# Nanobody substitutions against a RelE/ParE family toxin

The target was a type II toxin-antitoxin system RelE/ParE family toxin from the Terrabacteria group.

Target sequence: MLLTYRVENANRRVEKQILRLPRQVRNRVARAILELETNPRPHRCKKLVDDIYRVRVGRYRVIYKIFDSEKLVLIGKVARRSEDTYSDIKELF

Starting nanobody, numbered sequentially along the chain: EVQLVESGGGVVQPGGSLRLSCVASRIIVRLNNMAWYRQTPGNQRDWLATISFRDRTNYADSVKGRFTVSRDNAKNTVYLQMNSLRPEDTALYYCRDLNYEYWGQGTLVTVSS

Backbone model:
């Protein structure tokens, strides 16, 4: 039986962050997000706090929260590495 | 501050139906990812259903086909329609705001002859 997570953006703000990415970056970010469906903790992920993780896609970071029992991943932020100061990580969601 | 209030629980016979409500204050339900859980004494809360802010739904295998989650944005309310109820559905039912990690106090559902 394959374990598959549903991946959702936490809100409309995240949708806008993704749509504003340059096209080639957006495609790579979309692929990285899709891969979370079958592997929510890929080798290169980093646990930030509680159930909140990040993966890097080039100069960008995807910050997400894992709900294992619910088989759900919420995408909380997509931003350039230099713009992400870790303030208010828990408020992203 | 966020408040979630569940209601609609009660006693029902096997095969019966109930609709649970979760009324939210201080949040806009249509903008949040919401979920339903249930808990029996001595056990952890079991996830039942999720409704995304885009109205996409997902269900635990144990309730798929019998339970339906929905929402009414005008009333800031999330619903759980429960059909074909079984004695094992007896539990305290909770709604949860997944974005803010907030829980209601629960509403009791008892399914018995």

All structures and outcomes described here were predicted by computation, and binding was never measured.

## Ser52 to Lys and Arg96 to Lys

This double mutant scored below the starting design, which remained the incumbent. Ser52 in CDR2 had rested against target Glu8, while Arg96 in CDR3 had packed on target Phe67 and formed a salt bridge with Glu70. Although lysine could in principle pair with either glutamate, the mutant could not be placed reliably, and neither substitution could be blamed individually.

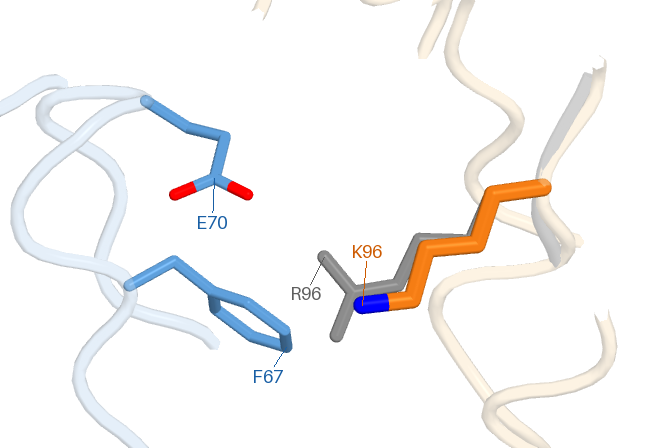
Arg96 to Lys overlaid on the earlier pose, with the old side chain gray, the new one orange and target Phe67 and Glu70 blue. Only one of the repeated predictions is pictured each time, with dashes for its possible hydrogen bonds; only those that persist from model to model count as bonds in the text.

## Leu98 to Asn

Replacing CDR3 Leu98 with Asn gave a score below the incumbent's. Leucine had lain against target Phe67, whereas the mutant had no dependable binding mode. A polar amide was probably a poor partner for that aromatic ring.

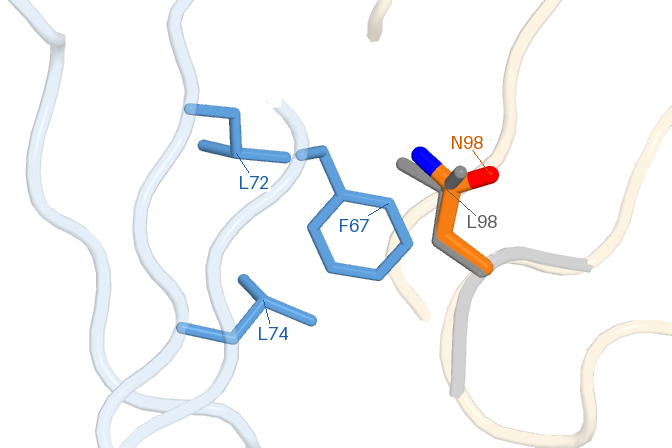
Leu98 to Asn overlaid on the earlier pose, beside target Phe67, Leu72 and Leu74.

## Asn32 to Arg and Asn33 to His

With both CDR1 substitutions, the mutant scored far above the incumbent and replaced it. Position 32 made no lasting target contact as either residue. Asn33 had touched target Leu74 and hydrogen-bonded to the Ala10 backbone. His33 kept both interactions, added a hydrogen bond to the Asn9 backbone and packed on Glu8 and Ala10.

A ring that both packs and hydrogen-bonds plausibly suited this site, outweighing contacts lost by binder Ser52, Thr57 and Arg96, although the two substitutions were not separated.

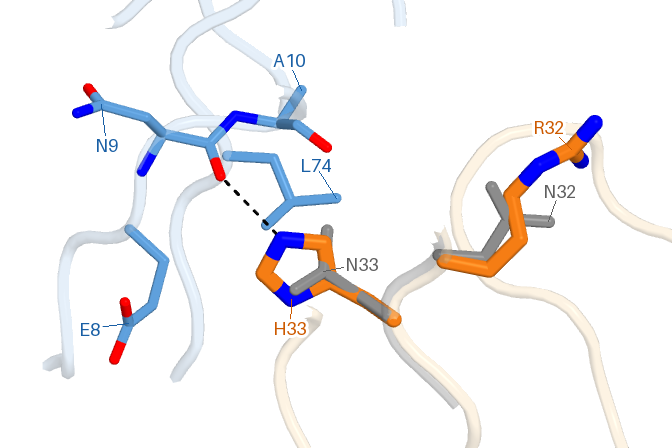
Asn32 to Arg and Asn33 to His, with target Glu8, Asn9, Ala10 and Leu74.

## Thr50 to Lys

The Thr50 to Lys mutant scored far below the incumbent. This CDR2 threonine had no persistent target contact, yet lysine left the complex without a reliable pose. A long, charged side chain may have been hard to accommodate near target Arg6 and Leu72.

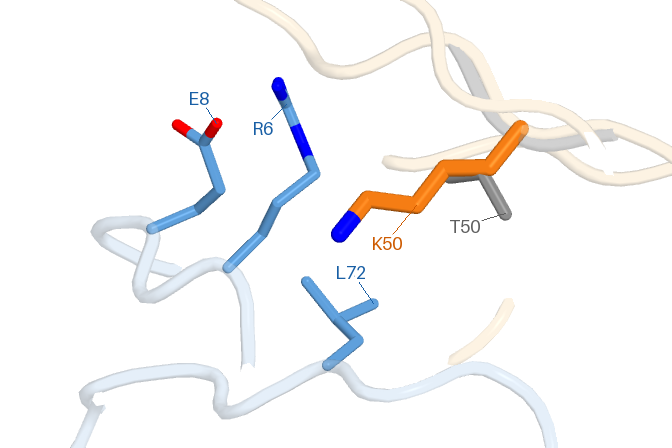
Thr50 to Lys overlaid on the earlier pose, near target Arg6, Glu8 and Leu72.

## Leu98 to Phe and Tyr100 to Gln

Together, these CDR3 substitutions scored far below the incumbent. Phe98 extended leucine's contact with target Phe67 to Glu70 and Leu72. Tyr100 had only grazed target Lys90 and Phe93, and Gln100 grazed Phe93 alone. Meanwhile, binder Asn99 lost its hydrogen bond to the target Ala10 backbone, and binder Glu101 its salt bridge with target Lys65.

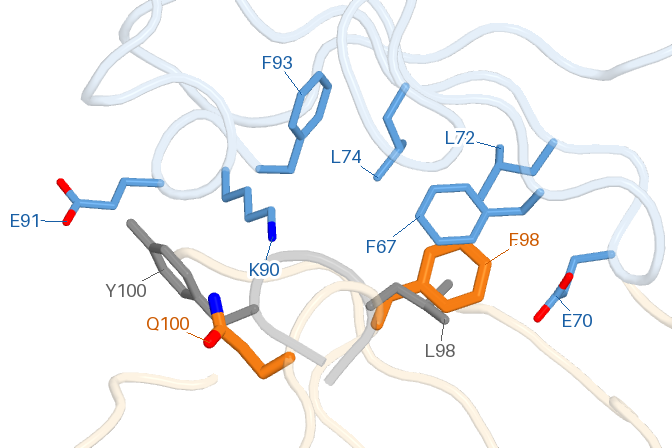
Leu98 to Phe and Tyr100 to Gln, with target residues including Phe67, Glu70, Leu72, Lys90 and Phe93.

## Leu98 to Phe

On its own, Leu98 to Phe also scored far below the incumbent. The ring again reached target Phe67, Glu70 and Leu72, and the same Asn99 and Glu101 interactions disappeared, along with the salt bridge from binder Arg96 to target Glu70. The extra bulk appeared to gain local packing by displacing the rest of CDR3.

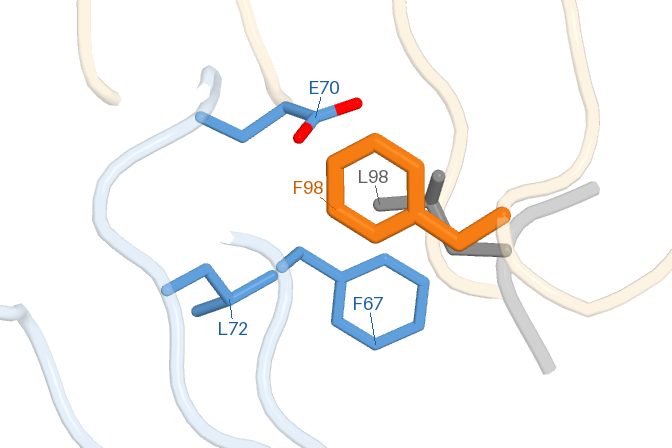
Leu98 to Phe, with target Phe67, Glu70 and Leu72.

## Arg96 to Ala and Asn99 to Lys

This pair of CDR3 substitutions put the mutant far below the incumbent. Alanine gave up the Arg96 salt bridge with target Glu70. Lys99 still packed on target Phe93 but exchanged asparagine's hydrogen bonds to the Ala10 and Phe93 backbones for a salt bridge with Glu91. Binder His33 also lost its packing on target Glu8, and Glu101 its pairing with target Lys65. The new charge pair apparently could not offset these losses.

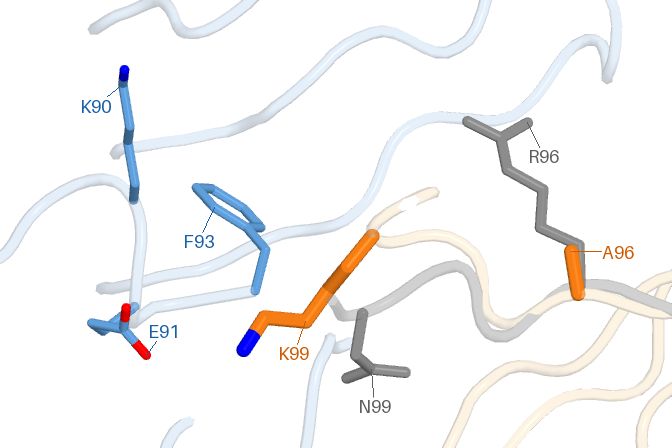
Arg96 to Ala and Asn99 to Lys, with the old binder overlaid on the new pose beside target Lys90, Glu91 and Phe93.

## Ile28 to Asp

Changing Ile28 in CDR1 to Asp scored above the incumbent, and the substitution was carried forward. Neither residue engaged the target consistently, so contacts did not explain the gain. An effect on loop conformation or overall charge was possible.

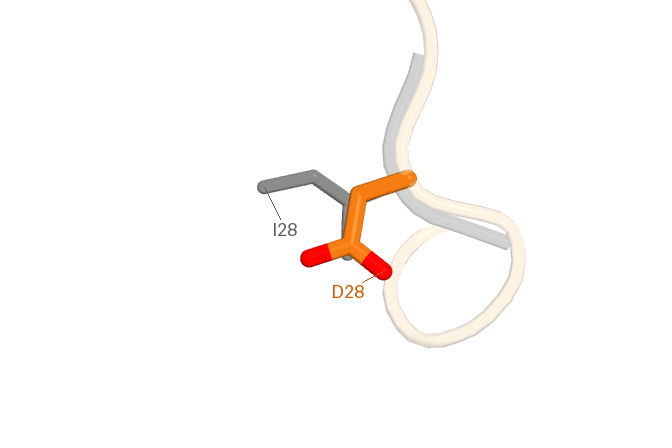
Ile28 to Asp, with no target residue near enough to be shown.

## Asn99 to Ala

The Asn99 to Ala mutant scored about level with the incumbent and was not retained. Alanine lost the hydrogen bonds to the target Ala10 and Phe93 backbones and only brushed Phe93. The salt bridge from binder Glu101 to target Lys65 also lapsed. Binder Arg32 gained a hydrogen bond to the Phe93 backbone, which may have compensated.

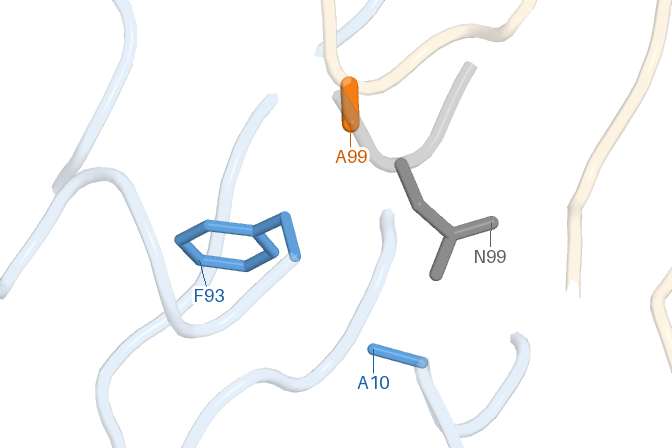
Asn99 to Ala, with target Ala10 and Phe93.

## Ser52 to Lys

As a single substitution, Ser52 to Lys scored far below the incumbent. Serine had made only glancing contact with target Glu8, and with lysine no trustworthy pose emerged. Both mutants carrying Lys52 behaved this way, suggesting too little room for a long side chain despite the nearby opposite charge.

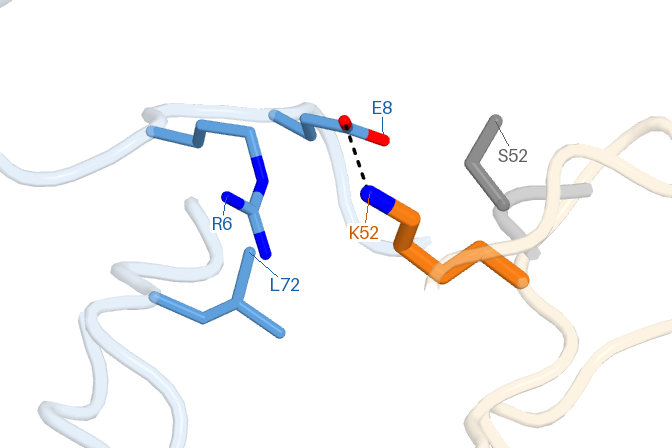
Ser52 to Lys, with target Arg6, Glu8 and Leu72.

## Arg96 to Phe and Leu98 to Phe

Phenylalanine at both CDR3 positions gave a score far below the incumbent's. Arg96 and Leu98 had both packed on target Phe67, with arginine also pairing with Glu70, but the mutant's placement was uncertain. Crowding and the missing charge were plausible causes, although Phe98 alone had already carried a large penalty.

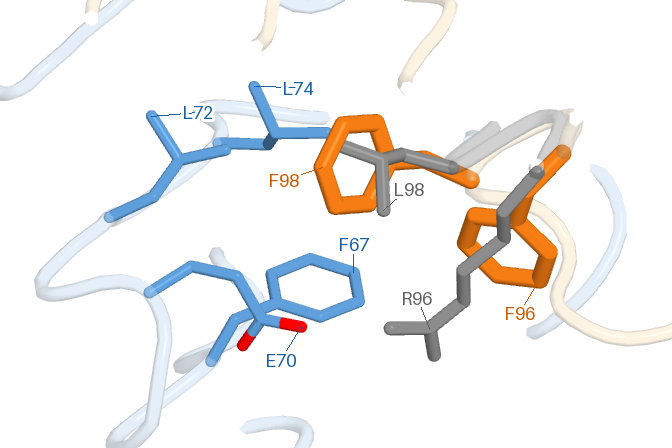
Arg96 to Phe and Leu98 to Phe, with target Phe67, Glu70, Leu72 and Leu74.

## His33 to Phe and Asn58 to Ser

The mutant combining these substitutions scored far below the incumbent. Phe33 preserved histidine's packing on target Glu8, Ala10 and Leu74 but could not hydrogen-bond to the Asn9 and Ala10 backbones. In CDR2, Ser58 contacted target Arg6 as asparagine had. The missing hydrogen bonds were the likelier cause, though Phe33 was not tested alone.

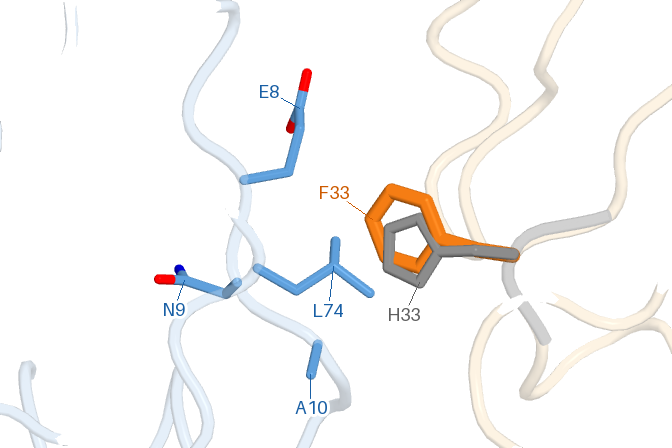
His33 to Phe, with target Glu8, Asn9, Ala10 and Leu74.

## Phe53 to Ala and Leu98 to Val

These two substitutions scored below the incumbent. Phe53 in CDR2 had covered target Ala10, Asn11, Arg12 and Glu15, none of which alanine held. Val98 kept the contact with target Phe67 and added Leu72. Binder Trp47, Ser52 and Arg56 gained packing, while His33 lost its packing on target Glu8 and Ala10. Removing the broad aromatic contact probably mattered most, but a contribution from valine could not be excluded.

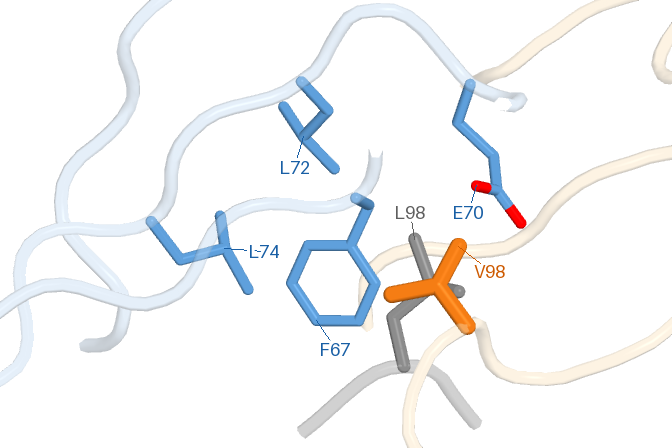
Leu98 to Val, with target Phe67, Glu70, Leu72 and Leu74.

## Glu101 to Phe

Substituting Phe for CDR3 Glu101 sent the score far below the incumbent's. The salt bridge with target Lys65 vanished, and the ring found no stable partner. Binder Phe53 also lost contact with target Glu15, and Asn99 its hydrogen bond to target Ala10. Because the Ala99 mutant had lost the same salt bridge without penalty, a wider disturbance by the bulky ring seemed likely.

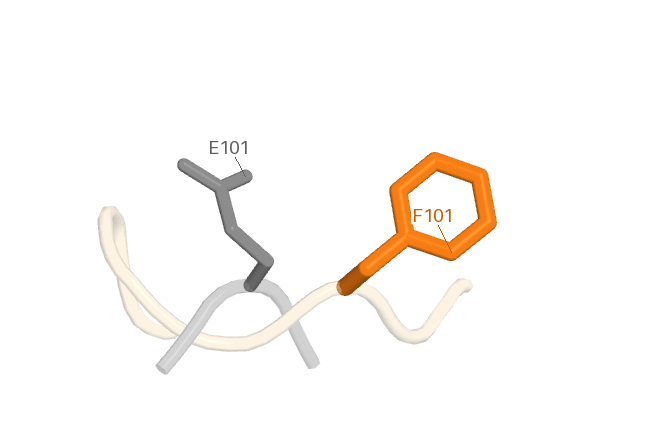
Glu101 to Phe, with the old binder overlaid on the new pose and no target residue near enough to be shown.

## Tyr100 to Lys

The Tyr100 to Lys mutant scored above the incumbent and succeeded it. In CDR3, tyrosine had packed on target Phe93, whereas lysine only skimmed Lys90, Glu91 and Phe93. Binder Thr57 regained a backbone hydrogen bond to target Arg6. Attraction to Glu91 may have helped, but no salt bridge formed, and the contacts explained the gain only partly.

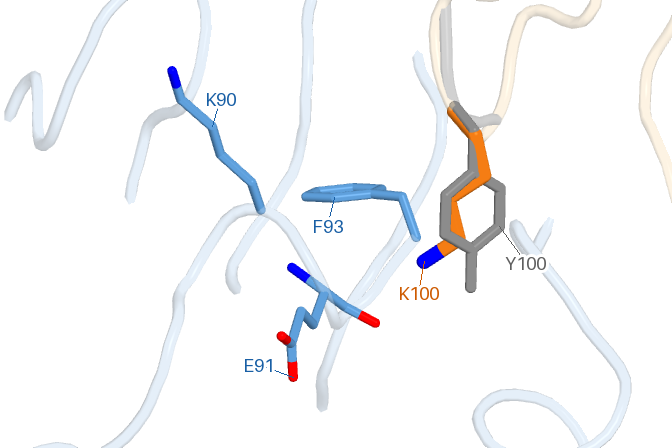
Tyr100 to Lys, with target Lys90, Glu91 and Phe93.

## Leu31 to Val

Shortening CDR1 Leu31 to Val left the score essentially unchanged, and the incumbent stood. Both side chains made only marginal contact with target Ala10, consistent with a peripheral position.

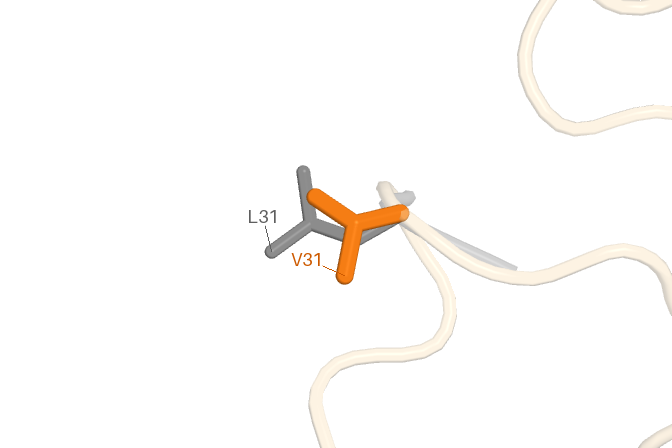
Leu31 to Val, with no target residue near enough to be shown.

## Thr57 to Glu

With Glu replacing Thr57 in CDR2, the mutant roughly tied with the incumbent, which was kept. The backbone hydrogen bond to target Arg6 gave way to a faint contact, and no salt bridge appeared. That hydrogen bond therefore seemed to contribute little.

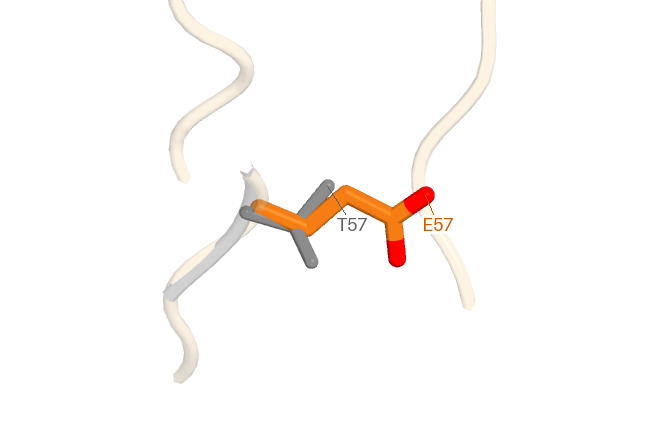
Thr57 to Glu, with no target residue near enough to be shown.

## Final design and target preferences

The best design carried Ile28 to Asp, Asn32 to Arg, Asn33 to His and Tyr100 to Lys. It scored far above the starting nanobody, and its interface was predicted with confidence.

Final sequence: EVQLVESGGGVVQPGGSLRLSCVASRIDVRLRHMAWYRQTPGNQRDWLATISFRDRTNYADSVKGRFTVSRDNAKNTVYLQMNSLRPEDTALYYCRDLNKEYWGQGTLVTVSS

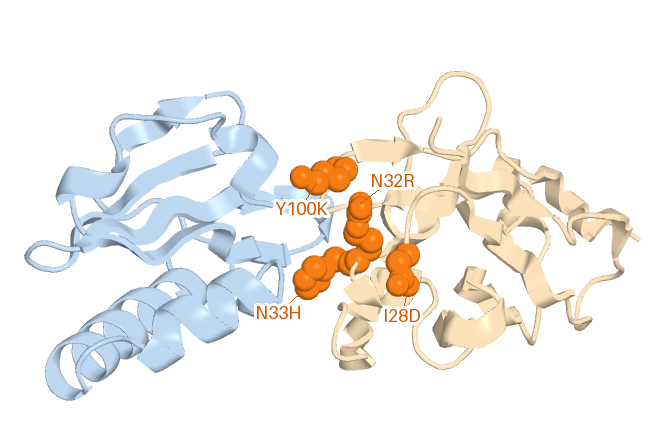
The final complex, with the target pale blue, the binder pale orange and the substituted side chains as orange spheres.

The predictions favored a ring able to hydrogen-bond at binder position 33, where histidine met the target backbone at Asn9 and Ala10. They also appeared to favor an aromatic residue at 53 across target Ala10, Asn11, Arg12 and Glu15, and a medium-sized aliphatic residue at 98 against target Phe67.

Binder Arg96, Glu101, Arg54 and Arg56 supplied charges complementary to target Glu70, Lys65, Glu15 and Glu8, respectively, while framework Tyr37 and Trp47 also engaged Glu70. Of these six positions, only 96 and 101 were varied, and 96 never alone. Asp28 and Lys100 were favored without close target contacts, and positions 31, 57 and 99 tolerated the single substitutions tried.

The predictions disfavored lysine at binder positions 50 and 52, asparagine or phenylalanine at 98, and phenylalanine at 101. Added packing or a new salt bridge did not help when the surrounding polar contacts were lost with it.